# Shaping a nanobody against a thiamine-binding protein domain

The target is Thiamine-binding protein domain-containing protein.

Target sequence: MANALVSIQILPRTPEGESVIPYVDRAIDIIKASGVPYRVAPLETTMEGELGALLAVVQQMNEAMTELGCPSVISQIKIYYNPGEGASMDRLLEKYPDGR

Starting nanobody, numbered sequentially along the chain: EVQLVESGGGLVQPGGSLTLSCAASGFTISGRIMAWYRQAPGKKRELVAGIYGKYIIQYMDSVKGRFTISRDNAKNSVYLQMNSLRAEDTAVYYCATERDPSYGKGGFDNLDLWGQGTLVTVSS

A model of the two together, with the target as the first chain:
Amino acid sequence: MANALVSIQILPRTPEGESVIPYVDRAIDIIKASGVPYRVAPLETTMEGELGALLAVVQQMNEAMTELGCPSVISQIKIYYNPGEGASMDRLLEKYPDGR
Amino acid sequence: EVQLVESGGGLVQPGGSLTLSCAASGFTISGRIMAWYRQAPGKKRELVAGIYGKYIIQYMDSVKGRFTISRDNAKNSVYLQMNSLRAEDTAVYYCATERDPSYGKGGFDNLDLWGQGTLVTVSS
Repeated sequence: MANALVSIQILPRTPEGESVIPYVDRAIDIIKASGVPYRVAPLETTMEGELGALLAVVQQMNEAMTELGCPSVISQIKIYYNPGEGASMDRLLEKYPDGR
Repeated sequence: EVQLVESGGGLVQPGGSLTLSCAASGFTISGRIMAWYRQAPGKKRELVAGIYGKYIIQYMDSVKGRFTISRDNAKNSVYLQMNSLRAEDTAVYYCATERDPSYGKGGFDNLDLWGQGTLVTVSS
């Protein structure tokens, strides 16, 4: 049962100053490979699940940037943690069924 | 020359175990999505298990708890430990990866480098 939402904006330093977009695309592929529910937005991607599992995905995303040759990466992360009531993107967005 | 070579298939009784190995040559498996697929006669190829790095591991529902995927970067190899085998696990098992890890938008769905396969037969 999900007890957390974790959002991440991954900001890699590219090895030759090129576009971050291919690196961000790889990071999103890692989220997809993890199987956790997620929602891509213009500035960040939000994941839903068990907090420890979500943080492991975050760790893998950062490690992937260095594997691609990025010398460093900044990740901006927000965590909503509610072990009592749980966490659900759908519940938080139910008043906005089209995301509006 | 890049290639993946599977080994370890064979004939086994229901309830038995096998370990499949996938050796990569011509490239390193580090930083790549690695997966085992299988294809039974007359059926579509299906993802059995996938692994990326230390923390990203997926299994199809019917093999969860019975199969374990692992990787050994030093040996440049991926393994599939198959326990409690059933007749429905009979298939050719393929190891697969991505040729270019910097390209992709499908996780396990767009793997384009495949081995020849190794046959697993589970029969009483």

All structures and binding outcomes here come from computation rather than measurement.

## CDR2 and the target helices

Problem: The starting nanobody is our first template. Its Y55 lies against target A56, Q59 and Q60, hydrogen bonding to Q59, while its G104 grazes target D29. Does predicted binding survive Y55F+G104E intact?

Solution: No, it weakens, and no reliable pose emerges. Losing the tyrosine hydroxyl may cost the bond to Q59, or glutamate may repel the acidic D29.

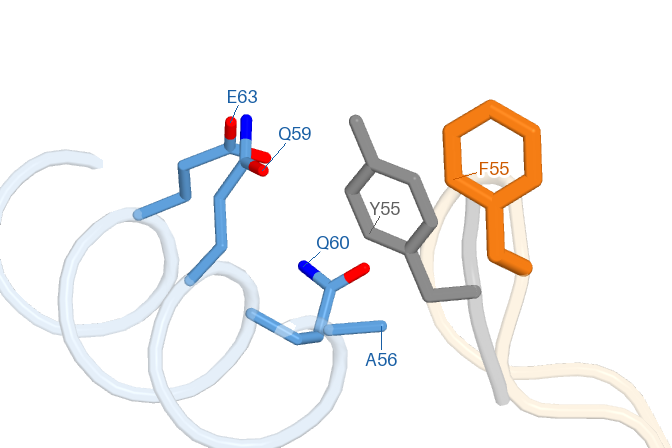
Y55F overlaid on the template pose near target A56, Q59 and Q60, with the old side chain gray, the new one orange and target residues blue. In every panel, a dashed line is a polar contact in that particular model; the text goes by what most predictions agree on, which may be fewer bonds.

Problem: Binder I56 nestles among target I30, A33, S34, V57 and Q60, while G53 and G104 skim target Q60 and D29, respectively. Is G53Y+I56Y+G104R predicted to bind more tightly or more loosely than the template?

Solution: More loosely, with its placement uncertain. Two added rings may crowd CDR2, though the arginine could also contribute.

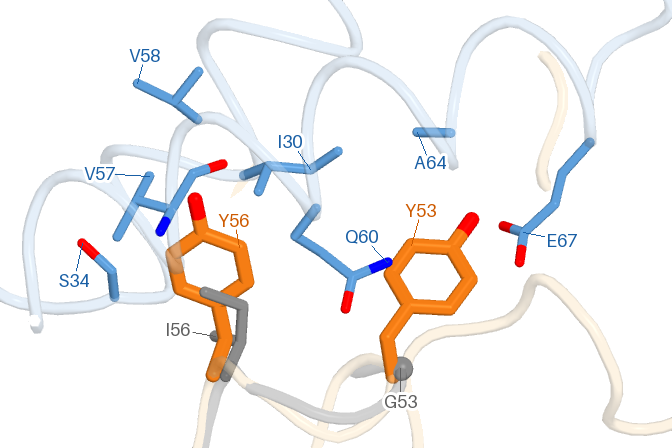
I56Y and G53Y overlaid on the template pose near target I30, V57 and Q60.

Problem: Binder Y52 touches target I30, Q60 and A64, Q58 hydrogen bonds to the target's S34 backbone, and G106 brushes target D29 and K32. If built, would Y52F+Q58R+G106S be expected to beat the template?

Solution: Probably not; it would fall short. Without a dependable pose, contacts cannot say which mutation is responsible.

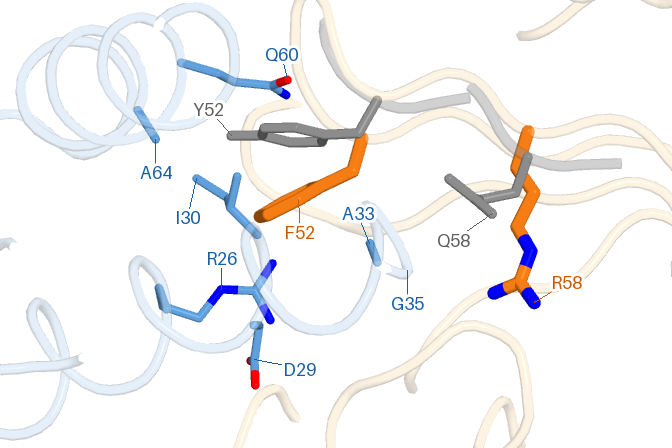
Y52F and Q58R with target I30, A33, G35 and Q60.

Problem: Q58R+Y103K replaces the glutamine bonded to target S34 and a CDR3 tyrosine with no lasting contact. How does it stack up against the template on predicted binding?

Solution: Ahead of it, so this becomes the template. Binder R58 rests against target S34 and G35, K103 finds no steady partner, and K105 loses its backbone bond to target D29. Arginine's reach may suit the end of this helix, but neither mutation can take sole credit.

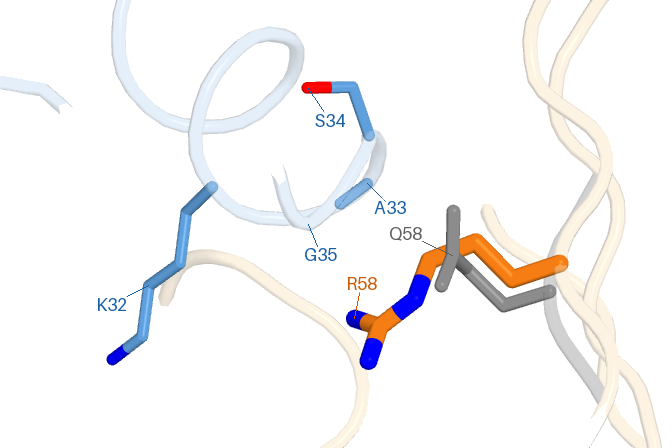
Q58R beside target K32, A33, S34 and G35.

## Along the helix from target R26 to S34

Problem: Binder E98 forms a salt bridge with target R26, G107 lightly touches target D29, K32 and A33, and N110 has no stable contact. What is the expected affinity change for E98Q+G107A+N110E?

Solution: A decrease, with no trustworthy pose. Neutral glutamine cannot form a salt bridge, which is one plausible cause.

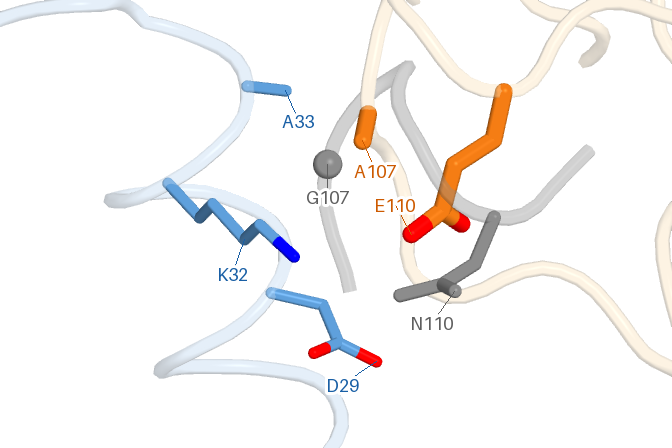
G107A and N110E with target D29, K32 and A33.

Problem: I56T+G104H+N110L changes the isoleucine lodged between target I30 and V57, the glycine near target D29, and an asparagine without a steady partner. Does modelled binding survive intact?

Solution: No, it weakens sharply, and the pose is unresolved. Smaller, more polar threonine may fill isoleucine's largely hydrophobic site poorly, although the other mutations cloud the picture.

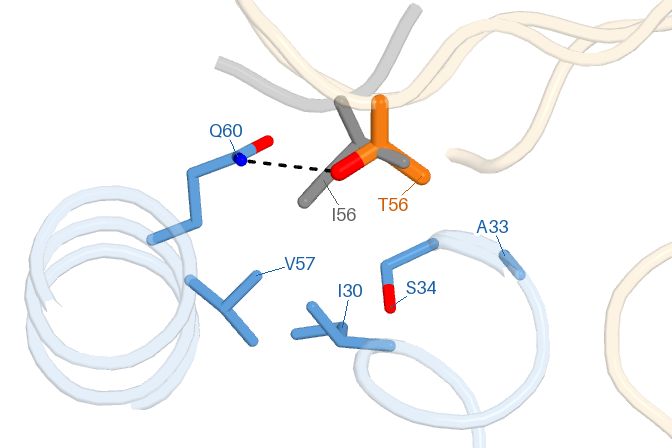
I56T among target I30, A33, S34, V57 and Q60.

Problem: R58N shortens the binder side chain lying against target S34 and G35 and removes its charge. Is the predicted binding tighter or looser?

Solution: Looser. N58 hydrogen bonds to the target's A33 backbone but gives up the packing. This single mutation suggests that arginine's length or charge is worth more here than a short amide's hydrogen bond.

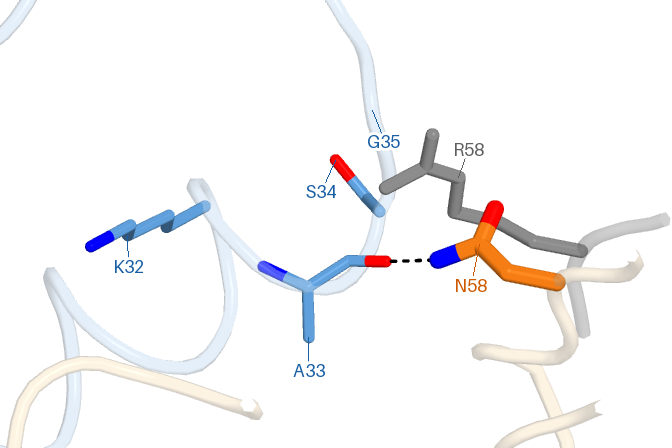
R58N beside target A33, S34 and G35.

Problem: Binder G53 grazes target Q60, I56 sits between target I30 and V57, and the G106 backbone now bonds to target D29. Would G53K+I56F+G106S be expected to outbind the template?

Solution: Probably not; it would fall far short. No convincing pose appears, but extra bulk at binder positions 53 and 56 is again a suspect.

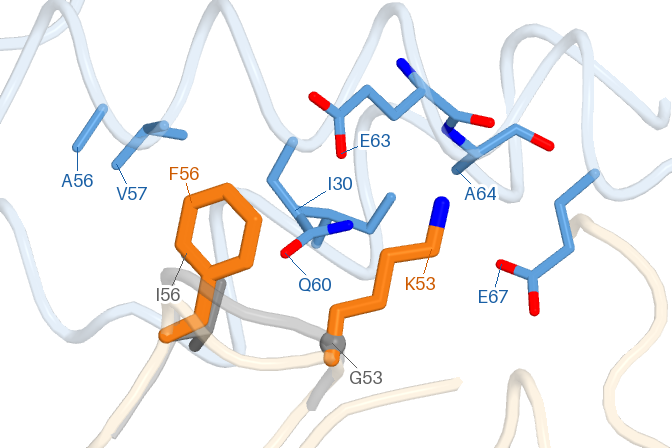
I56F and G53K overlaid on the template pose near target I30, V57, Q60 and E63.

Problem: G106W puts a large ring system on the CDR3 glycine whose backbone bonds to target D29. How does its modelled binding compare with the template's?

Solution: It comes out ahead and becomes the template. W106 covers target R26, D29, I30 and A33, and binder R58 gains packing against A33. Binder G31 and E98 lose their hydrogen bond and salt bridge to R26, so burying this patch of helix apparently outweighs those polar contacts.

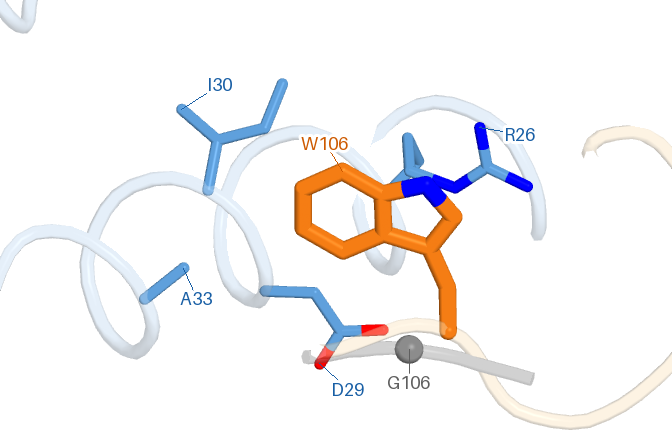
G106W with target R26, D29, I30 and A33, the old binder overlaid on the new pose.

## The side chains around target I30

Problem: Binder Y52 touches target I30 and Q60, I56 spans target I30 and V57, and W106 covers the neighboring patch. What affinity change is expected from trimming all three with Y52F+I56V+W106G?

Solution: A large decrease. F52 shifts onto tryptophan's vacated patch and leaves Q60, V56 no longer reaches I30, and G106 only skims the target. Binder G31 and E98 regain target R26, while R58 loses a backbone bond to target A33. The recovered bonds seem unable to repay the lost packing.

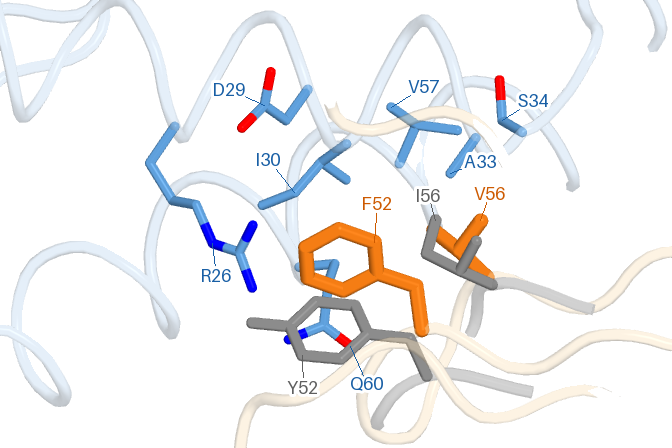
I56V and Y52F with target R26, I30, A33, V57 and Q60.

Problem: Binder Y52 meets target I30 and Q60, R58 lies along target A33 to G35, and F108 rests on target A33. Does predicted binding withstand Y52S+R58H+F108L?

Solution: No, it weakens greatly, leaving no clear pose. All three side chains get shorter, which could loosen several contacts at once.

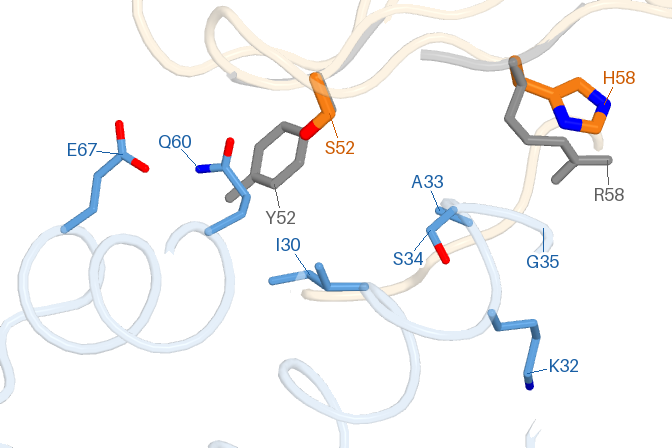
Y52S and R58H overlaid on the template pose near target I30, S34 and Q60.

Problem: Y52F+I56V trims two binder residues that touch target I30 and Q60, this time keeping W106. Is it a tighter or looser binder in the model?

Solution: Much looser, with no settled pose. Only a hydroxyl and a methyl group are gone, suggesting that at least one matters greatly to the fit of CDR2.

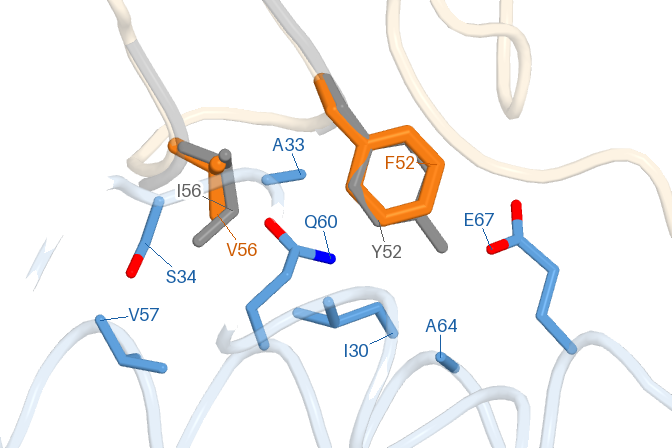
I56V and Y52F overlaid on the template pose near target I30, V57 and Q60.

Problem: Binder G31 just reaches target E67, while I33 and N110 make no lasting contact. If built, would G31K+I33F+N110D be predicted to beat the template?

Solution: Probably not; they would be about even, and the template stays. K31 bonds to target R26 and E67, F33 covers target R26, D29, I30 and A33, and D110 remains unengaged. The binder's E98 salt bridge returns, but W106 trades target R26 and D29 for K32. The two aromatic residues may be competing for one patch.

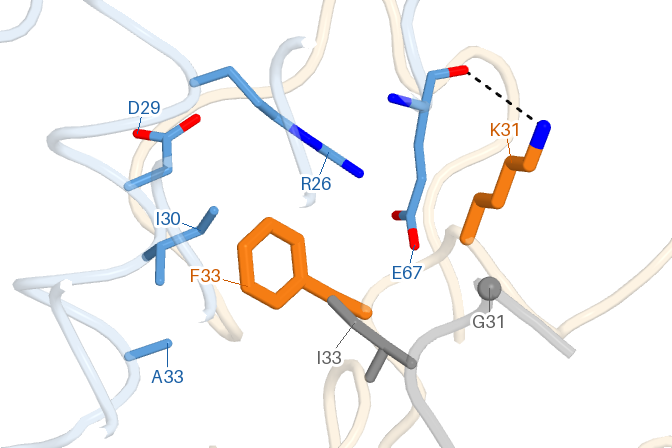
I33F and G31K with target R26, D29, I30, A33 and E67.

Problem: Binder Y52 contacts target I30 and Q60, R58 follows target A33 to G35, and the P101 backbone bonds to target R26. Where does Y52T+R58I+P101E stand on predicted binding?

Solution: Far behind the template, with its position uncertain. Short, branched side chains may be poor substitutes for tyrosine's ring and arginine's reach.

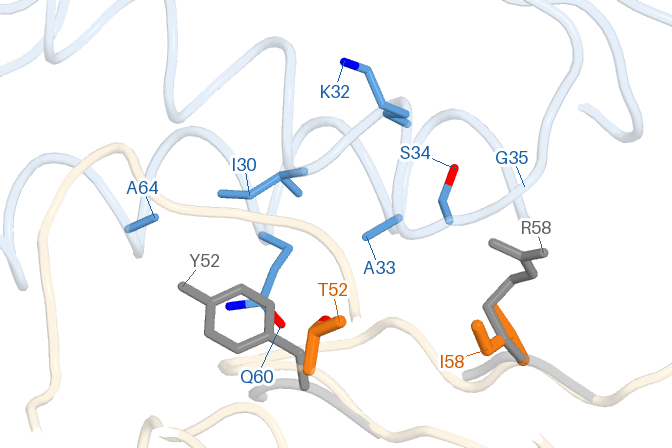
R58I and Y52T overlaid on the template pose near target I30, S34 and Q60.

Problem: I56W enlarges only the binder residue surrounded by target I30, A33, S34, V57 and Q60. What is the expected affinity change?

Solution: A steep decrease, and no credible pose. This time position 56 alone is responsible. The space between the helices probably fits isoleucine closely and cannot accommodate a broad, rigid indole.

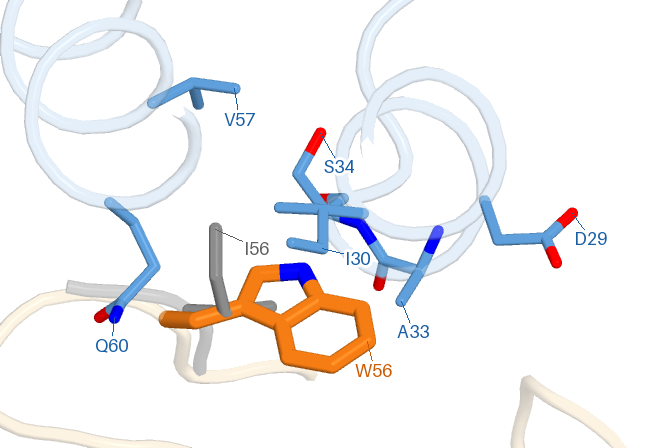
I56W overlaid on the template pose among target I30, A33, S34, V57 and Q60.

Problem: Binder Y52 leans on target I30 and Q60, the K54 backbone bonds to that same Q60, and S102 brushes target R26. Does computed binding survive Y52L+K54A+S102P?

Solution: No, it drops sharply, and there is no reliable pose to explain why. Leucine may not replace the ring, or proline may distort CDR3.

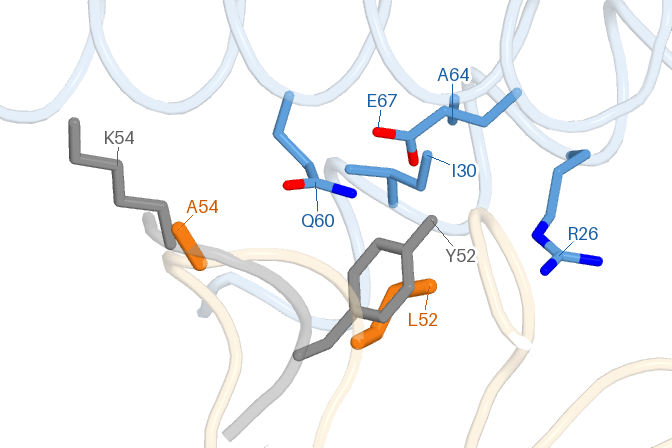
Y52L and K54A with target I30, Q60 and A64.

## CDR1 and CDR3 at target R26 and D29

Problem: Binder I33 has no steady partner, P101 bonds through its backbone to target R26, and W106 covers target R26, D29, I30 and A33. Is I33F+P101I+W106G predicted to bind more tightly or more loosely?

Solution: Much more tightly, making it the new template. F33 takes over the patch, the G106 backbone bonds to D29, and I101 lightly touches target R26 and L68. Binder G31 and E98 recover their bonds to R26, and Y52 regains target A64. Covering the patch from CDR1 seems to provide packing without tryptophan's cost in polar contacts, though P101I's share is unknown.

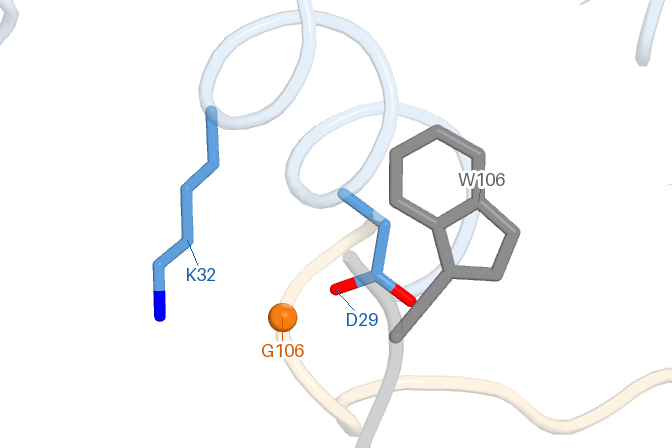
W106G near target D29 and K32, the old binder overlaid on the new pose.

Problem: Binder E98 pairs with target R26, and the G104 and G106 backbones bond to target D29. Would E98D+G104K+G106S be expected to beat the template?

Solution: Probably not; it would fall short. D98 keeps the salt bridge, S106 keeps its backbone bond, and I101 settles against target R26 and L68. However, binder positions 104 and 105 lose their bonds to D29. The glycines may allow a loop shape that side chains disturb.

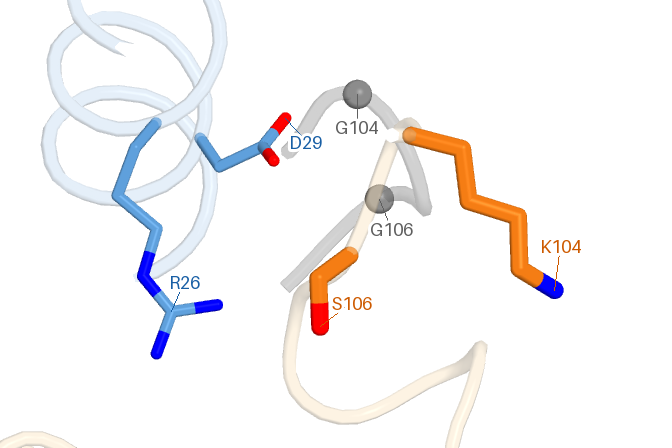
G104K and G106S near target R26 and D29, the old binder overlaid on the new pose.

## The whole interface

The best design carries I33F+Q58R+P101I+Y103K. It has a confidently modelled interface and is predicted to bind far better than the starting nanobody.

Final sequence: EVQLVESGGGLVQPGGSLTLSCAASGFTISGRFMAWYRQAPGKKRELVAGIYGKYIIRYMDSVKGRFTISRDNAKNSVYLQMNSLRAEDTAVYYCATERDISKGKGGFDNLDLWGQGTLVTVSS

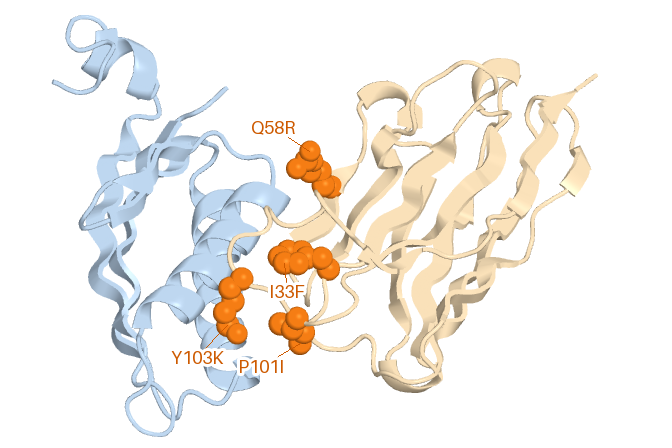
The final complex, with the target pale blue, the binder pale orange and side chains that differ from the start as orange spheres.

The predictions favor a closely fitted CDR2: Y52 against target I30, Q60 and A64, Y55 along target A56, Q59 and Q60, and I56 between the helices. Every variant that changes one of these fares worse, although only I56W tests one alone. At binder position 58, arginine is preferred to asparagine, and in the final model it reaches the target's K32 backbone.

They also favor one aromatic side chain over target R26, D29, I30 and A33, supplied in the best design by F33. Polar contacts surround it: binder E98 and D109 form salt bridges with target R26 and K32, respectively, and the backbone of G104, K105 and G106 holds target D29. Binder K103 adds packing against target P22 and R26, as F108 does against target A33.

The models argue against resizing I56, replacing Y52, or adding side chains to the CDR3 glycines once F33 is in place. Aiming a second aromatic residue at an already covered patch brings no evident gain.